User: The target is an archaeal RNA-binding protein of the YhbY family, and the binder is an antibody Fv.

Target sequence: MPKKPAPAPLSHHQLEPALRIGKAGITEETIKKLTHILKKNKTVKVKFLASAIQDNKKQLAEQLADSTNTKIVHRVGFVVVLARKS

Starting design: VH: QVQLQESGPGLVKPSETLSLTCTVSGGSVSDNLSSWGWIRQPPGKGLEWIGSIISLIFRSYNPSLKSRVTISVDTSKNQFSLKMNSMTAADTAVYYCARLPRLTRRRRRHWQYDEDDYWGQGTLVTVSS VL: QSALTQPPSVSGAPGQRVAISCTGSSANNLRRASVHWYQQLPRTAPKLLIYGNNKRPSGVPDRFSGSQSGTSASLVITGLQPEDEADYFCQSIVRPFFRVVFGTGTKVTVL

Predicted starting complex, target first:
Amino acid sequence: MPKKPAPAPLSHHQLEPALRIGKAGITEETIKKLTHILKKNKTVKVKFLASAIQDNKKQLAEQLADSTNTKIVHRVGFVVVLARKS
Amino acid sequence: QVQLQESGPGLVKPSETLSLTCTVSGGSVSDNLSSWGWIRQPPGKGLEWIGSIISLIFRSYNPSLKSRVTISVDTSKNQFSLKMNSMTAADTAVYYCARLPRLTRRRRRHWQYDEDDYWGQGTLVTVSS
Amino acid sequence: QSALTQPPSVSGAPGQRVAISCTGSSANNLRRASVHWYQQLPRTAPKLLIYGNNKRPSGVPDRFSGSQSGTSASLVITGLQPEDEADYFCQSIVRPFFRVVFGTGTKVTVL
Repeated sequence: MPKKPAPAPLSHHQLEPALRIGKAGITEETIKKLTHILKKNKTVKVKFLASAIQDNKKQLAEQLADSTNTKIVHRVGFVVVLARKS
Repeated sequence: QVQLQESGPGLVKPSETLSLTCTVSGGSVSDNLSSWGWIRQPPGKGLEWIGSIISLIFRSYNPSLKSRVTISVDTSKNQFSLKMNSMTAADTAVYYCARLPRLTRRRRRHWQYDEDDYWGQGTLVTVSS
Repeated sequence: QSALTQPPSVSGAPGQRVAISCTGSSANNLRRASVHWYQQLPRTAPKLLIYGNNKRPSGVPDRFSGSQSGTSASLVITGLQPEDEADYFCQSIVRPFFRVVFGTGTKVTVL
């Protein structure tokens, strides 16, 4: 049996998404919700459900970070983790 | 080469919902970082932006209209659409669909745009009994 | 909502220079904004004339130029031609929601 590993530091991969973005898309209400979460948390995890947007994921993540005045600390597949700049 | 064509009713009764569709040909509605918008112009007056879809997922609406406006995209039909509820006589206008200048890479705190600019011919929508 | 402010009209004789201002409000000032300009000939759709403050799309004559300084932007037409008689609109994108705002429009009359 493998030994139980020591508790890992908090990881972006292990956080539940605070918001999933689907067919309704990213709207002003989406940005306001993320901004509110970020007042209480250093980071927020966002998952995109619209897989057809694969070609523009980097640019969309950058647009989302700009709209929320955050930085991207992790981006893999359809998941983006944003962090407060300060 | 890219052409946009509005389709939908030219006459709408007060309180009804306007539904317009923009068909894109010679190009793809799925184009990267594309900005697809709806703009209206009352006869003899200025341009009023209604809303846009950016990168197929980011939706932005004119705050004065957003409570009654929905813009959607159908990539399988190469179309994007406008629904506007609760029409009144004040909503009589020429309605345009457009591909607005496309967002490009951000440089030193400035978004850059390219020269993409395609408009439909416009369709007059009259709101009358 | 708050449109960008433009003069209602300007006029000039053929060959002259006209300038059209585009001014934002305190809530929507144009400092570091990306300003676009559109020409609308009678009974036609608007056509992009200047993008990114000062760039011309392919096919737009170099007598059209744009600039942005401080809280305002300007479109300049030199060598005014009869076919330049049209309505002209500035446009900006307002962050963080990327809202599009058009100017109030300026009618250019060629005397």

Where does the antibody sit?

Expert: It covers the target loop around I26 and the helical surfaces bearing E28, I31, L60, Q63 and D66. CDR-H2 pairs its backbone with I26, CDR-H3 reaches D66, and CDR-L3 lies against E28, I31 and S67. None of these antibodies has been made or assayed, so all structures and outcomes are computed predictions.

Numbering is sequential along each chain. Antibody residues carry VH or VL, and unlabelled ones belong to the target. Each variant is built on and compared with the incumbent, the best design so far.

User: What does VH N32->G + VH R59->I + VH R106->K do?

Expert: It is predicted to diminish binding. In the starting design, VH N32 rests on N56, VH R59 hydrogen-bonds to the backbone of K23, A24 and I26, and VH R106 forms a salt bridge with D66. The variant cannot be placed reliably on the target, so its contacts are unknown and no single replacement can be blamed.

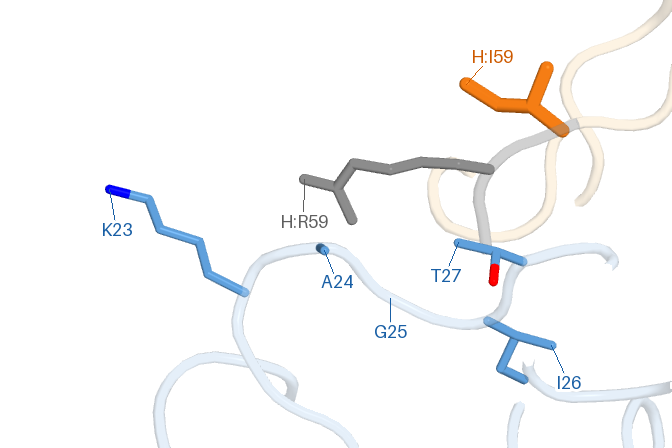
VH R59->I beside target K23, A24 and I26, with the old side chain gray, the new one orange and target residues blue. In every panel, a dashed line is a polar contact in that particular model; only those that persist from model to model count as bonds in the text.

User: And VH I57->M + VL F98->H?

Expert: The pair is predicted to be harmless, but no gain. Methionine keeps the backbone bond to I26 and the packing on G25 and L60, exchanging I21 and F48 for A52. Histidine trades the phenylalanine's contact with Q63 for a hydrogen bond to S67. These exchanges may roughly balance, and the starting design remains the incumbent.

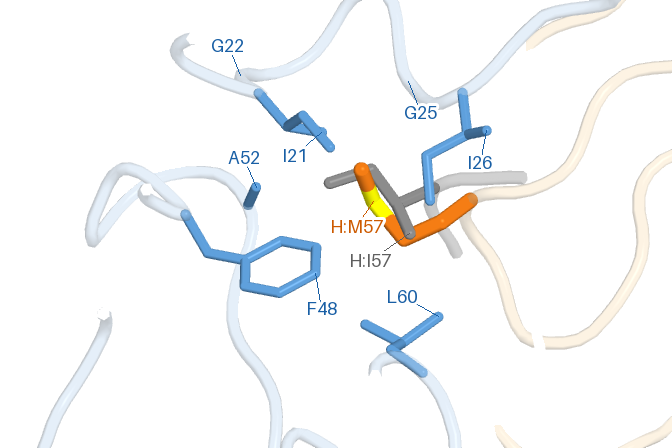
VH I57->M among target I21, G25, I26, F48, A52 and L60.

User: What about VH I54->F + VH L56->Y?

Expert: Predicted binding is essentially unchanged, so neither is kept. VH position 54 only grazes Q63 with either side chain, while VH position 56 moves from I53 to Q54. The larger rings seem to find little extra surface to cover.

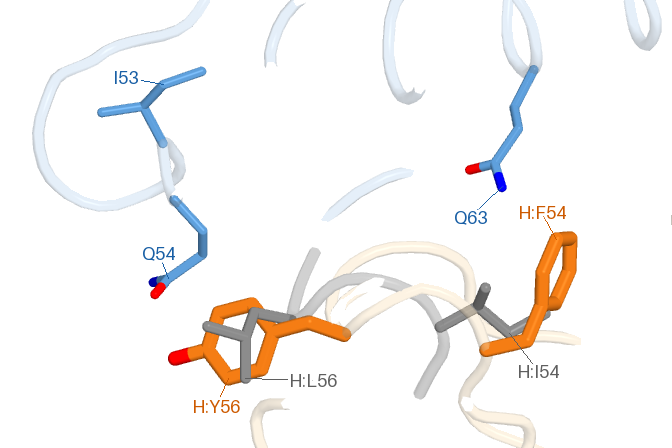
VH I54->F + VH L56->Y near target I53, Q54 and Q63.

User: How does VH I57->V + VH F58->G + VL R95->N fare?

Expert: This set is predicted to be harmful, and it yields no dependable binding geometry. In the incumbent, VH I57 nestles against I21, F48 and L60, VH F58 covers I26 and Q63, and VL R95 pairs with D66. Shrinking neighboring hydrophobic side chains while removing a charge plausibly leaves too little to anchor the antibody.

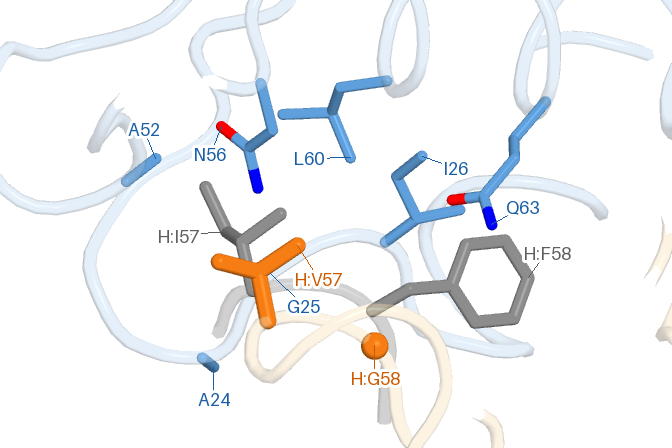
VH I57->V + VH F58->G near target I26, L60 and Q63.

User: What happens with VH L56->P + VH R102->K + VL P96->R?

Expert: Together they are predicted to boost binding greatly, and this variant becomes the incumbent. VL P96 touched only S67. The arginine keeps that packing and backbone bond, and also lies along I31 and hydrogen-bonds to T35 and the S67 backbone. Its long aliphatic stem and polar tip suit such a mixed surface.

VH P56 sits on L60, where leucine met I53, and VH position 102 has no lasting contact either way. Nearby, VH N32 gains a hydrogen bond to Q59, though VH I57 loses I21 and G25. The new arginine is an appealing explanation, but the proline may contribute too.

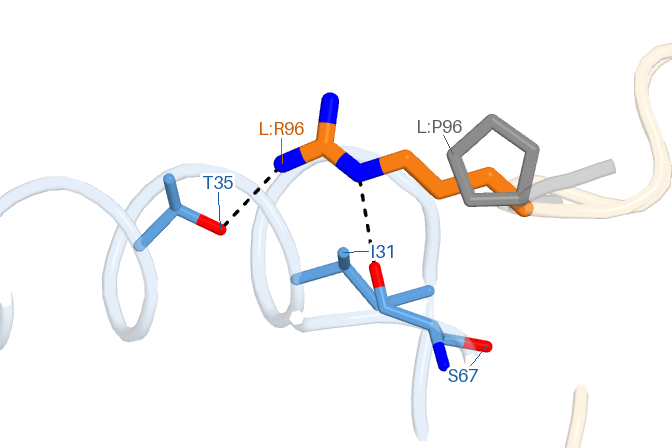
VL P96->R with target I31, T35 and S67.

User: What is the effect of VH F58->Y + VH R105->K?

Expert: Binding is predicted to diminish. Tyrosine stays on I26 but loses Q63, perhaps because its hydroxyl fits this partly hydrophobic spot poorly. Lysine drops the salt bridge that VH R105 makes with E62 in the incumbent. VH R106 picks up D66, apparently without making up the difference.

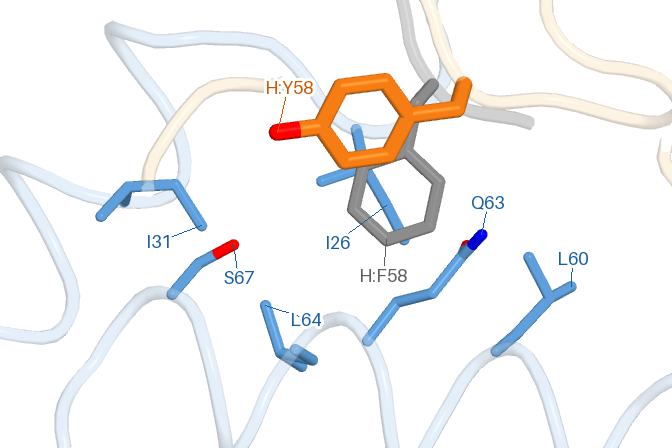
VH F58->Y among target I26, I31, L60 and Q63.

User: And VH N32->G + VH R59->P?

Expert: The combination is predicted to be very harmful, and no trustworthy pose emerges. Glycine removes the side chain that meets N56 and Q59. VH R59 pairs backbone to backbone with I26, and proline, lacking an amide hydrogen, probably cannot sustain that pairing.

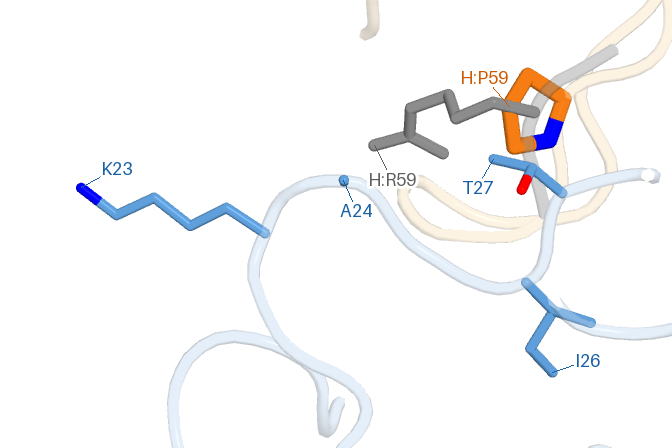
VH R59->P beside target K23, A24, I26 and T27.

User: What of VH N32->S + VH R59->T + VH L103->V?

Expert: These are predicted to diminish binding sharply. The shorter serine merely brushes N56 and Q59, losing the hydrogen bond to Q59, and valine gives up a marginal contact with Q63. Elsewhere, VH L33 leaves Q63 and VL R96 loses its bond to the S67 backbone. Threonine preserves the pairing with I26, so that bond alone does not protect a design.

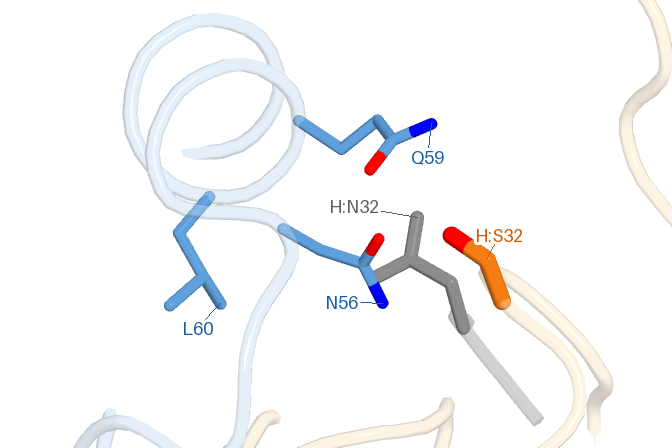
VH N32->S near target N56, Q59 and L60.

User: How about VH N32->S + VL A33->D?

Expert: The predicted effect is harmful. Serine loses Q59 and scarcely reaches N56, while VH W111 loses the hydrogen bond it makes to D66 in the incumbent. VL position 33, in CDR-L1, stays clear of the target. Asparagine's greater reach may matter, although an indirect effect of the aspartate cannot be excluded.

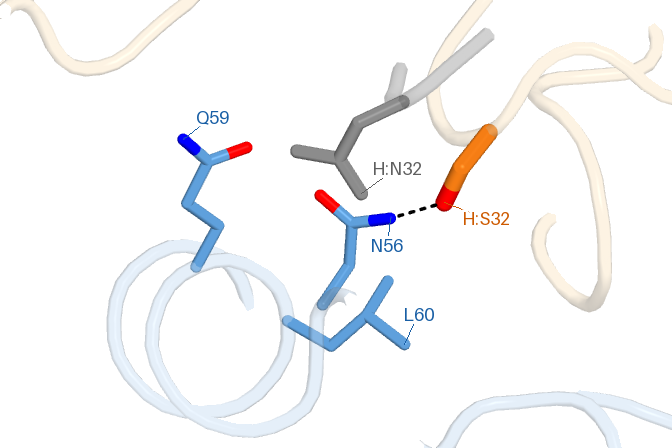
VH N32->S with target N56, Q59 and L60.

User: What comes of VH F58->I + VH R59->L + VH W111->P?

Expert: This variant is predicted to diminish binding. Isoleucine holds I26 but swaps Q63 for L60, and leucine retains the backbone bond to I26. Proline loses the tryptophan's packing and hydrogen bond at D66, and VH N32 leaves Q59 to bond with N56. Looser contact along the helix from Q59 to D66 is a plausible cause.

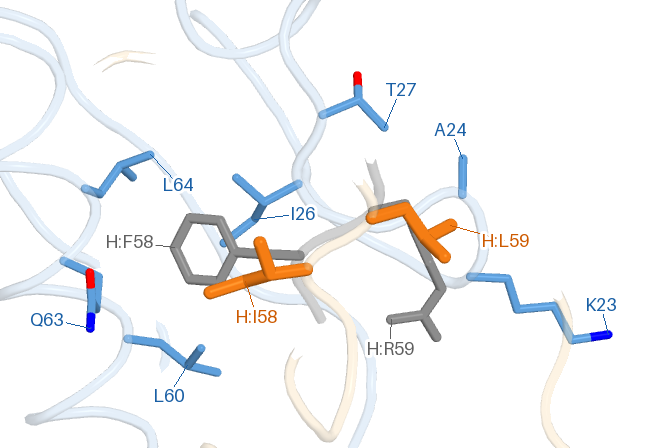
VH F58->I + VH R59->L near target I26, L60 and Q63.

User: And VH P56->A + VH R105->S + VL F98->L?

Expert: They are predicted to be harmful. Alanine no longer reaches L60, serine forfeits the salt bridge to E62, and VH N32 loses its hydrogen bond to Q59. Leucine still lies against Q63 as phenylalanine did, which points tentatively to the VH replacements.

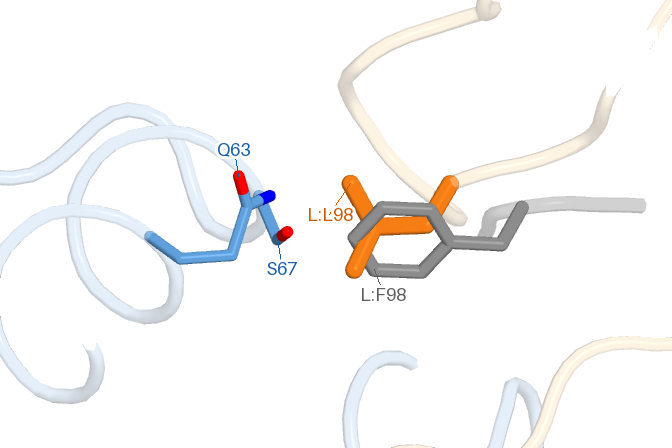
VL F98->L near target Q63 and S67.

User: What does VH L33->G + VL F98->R do?

Expert: It is predicted to be helpful, and becomes the new incumbent. VL R98 exchanges packing on Q63 for a salt bridge with D66, a natural partner for a positive charge. Glycine, in CDR-H1, gives up the leucine's contacts with Q59 and Q63.

Meanwhile, the backbones of VH I54 and VH S55 gain hydrogen bonds to Q63, and VH P56 settles against it. Clearing bulky side chains from Q63 may let CDR-H2 engage it, outweighing the hydrogen bonds lost by VH N32 and VH W111. Neither replacement appears alone, so their shares are unknown.

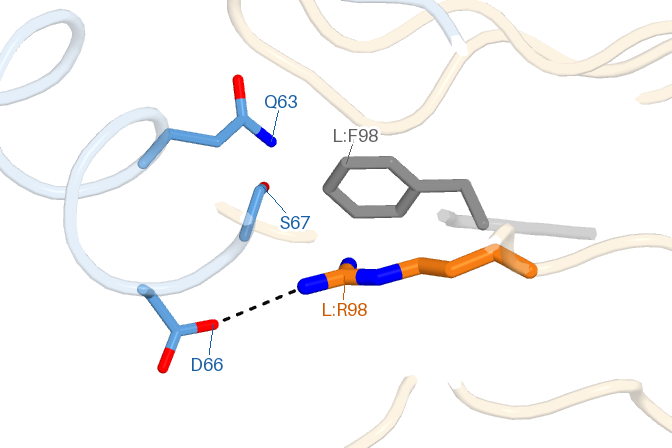
VL F98->R with target Q63, D66 and S67.

User: What does VH N32->G + VH R59->P do on this incumbent?

Expert: Here too it is predicted to diminish binding severely. Glycine hardly touches Q59, and proline loses the backbone bond to I26. The antibody shifts, breaking the bonds from VH I54 and VH S55 to Q63 and lifting VH P56 off L60.

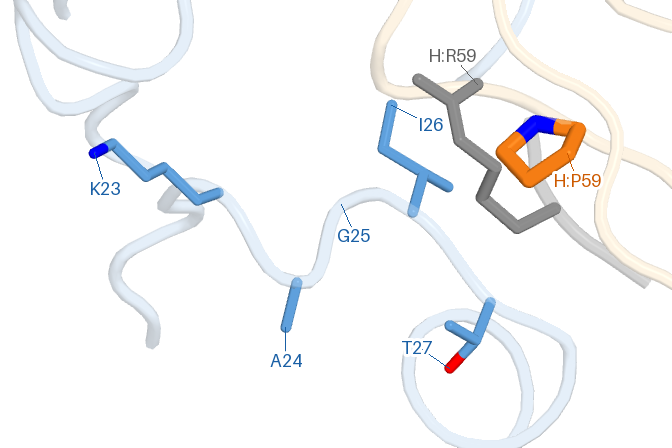
VH R59->P against the target loop from K23 to T27.

User: And VH R59->P + VH R105->K?

Expert: This pair is predicted to be strongly harmful. The I26 bond disappears, the antibody moves, and those same bonds to Q63 break. VH position 105 has no stable contact before or after, and VH N32 is not replaced, so proline is the likely cause.

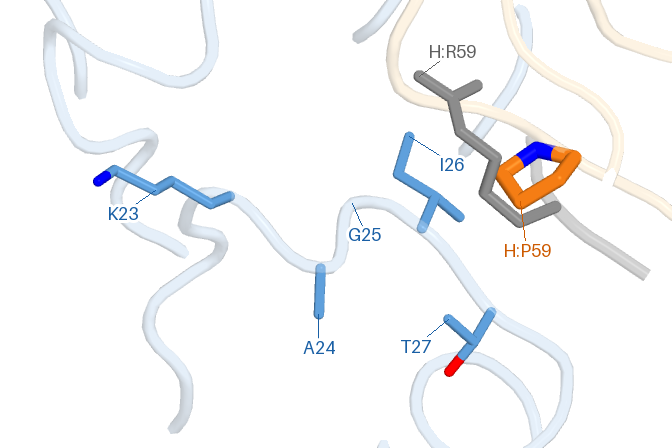
VH R59->P alongside target A24, G25 and I26.

User: What about VH F58->N + VH R106->N?

Expert: Predicted binding diminishes drastically, with no credible placement on the target. In the incumbent, VH F58 spans I26, I31, Q63 and S67, and VH R106 pairs with D66. Small, neutral, polar asparagine can supply neither the broad hydrophobic face nor the charge.

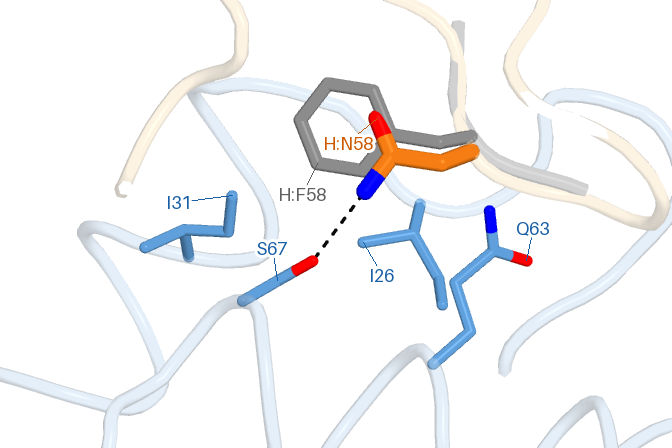
VH F58->N among target I26, I31, Q63 and S67.

User: Which design is best overall?

Expert: The one carrying VH L33->G + VH L56->P + VH R102->K + VL P96->R + VL F98->R. It is predicted to bind far better than the starting design, with moderate confidence in the modelled interface.

Final design: VH: QVQLQESGPGLVKPSETLSLTCTVSGGSVSDNGSSWGWIRQPPGKGLEWIGSIISPIFRSYNPSLKSRVTISVDTSKNQFSLKMNSMTAADTAVYYCARLPKLTRRRRRHWQYDEDDYWGQGTLVTVSS VL: QSALTQPPSVSGAPGQRVAISCTGSSANNLRRASVHWYQQLPRTAPKLLIYGNNKRPSGVPDRFSGSQSGTSASLVITGLQPEDEADYFCQSIVRRFRRVVFGTGTKVTVL

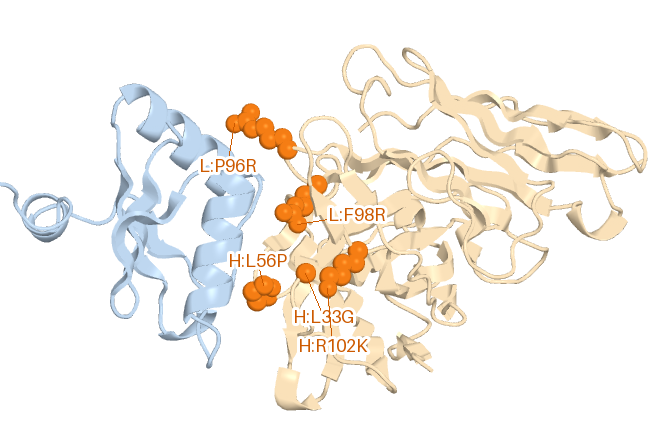
The final complex, with the target pale blue, the antibody pale orange and side chains that differ from the start as orange spheres.

User: So what does this target want from a binder?

Expert: The predictions favor a hydrophobic CDR-H2 center: VH P56 on L60, isoleucine or perhaps methionine at VH position 57, and VH F58 across I26, I31 and Q63. Backbone bonds secure it, from VH I57 and VH R59 to I26 and from VH I54 and VH S55 to Q63. Glycine at VH position 33 may leave room for this, while VH N32 rests on Q59.

Around that center, they favor positive side chains facing the target's acids: VH R106 and VL R98 at D66, VL R99 at E28, and framework VH K66 at E29. VL R96 reaches I31 and T35, and aromatic VL F97 also covers I31.

The clearest thing to avoid is proline at VH position 59. Every variant replacing VH N32, VH F58 or VH R59 is predicted to be harmful, so those are best kept, though each changes only alongside other replacements.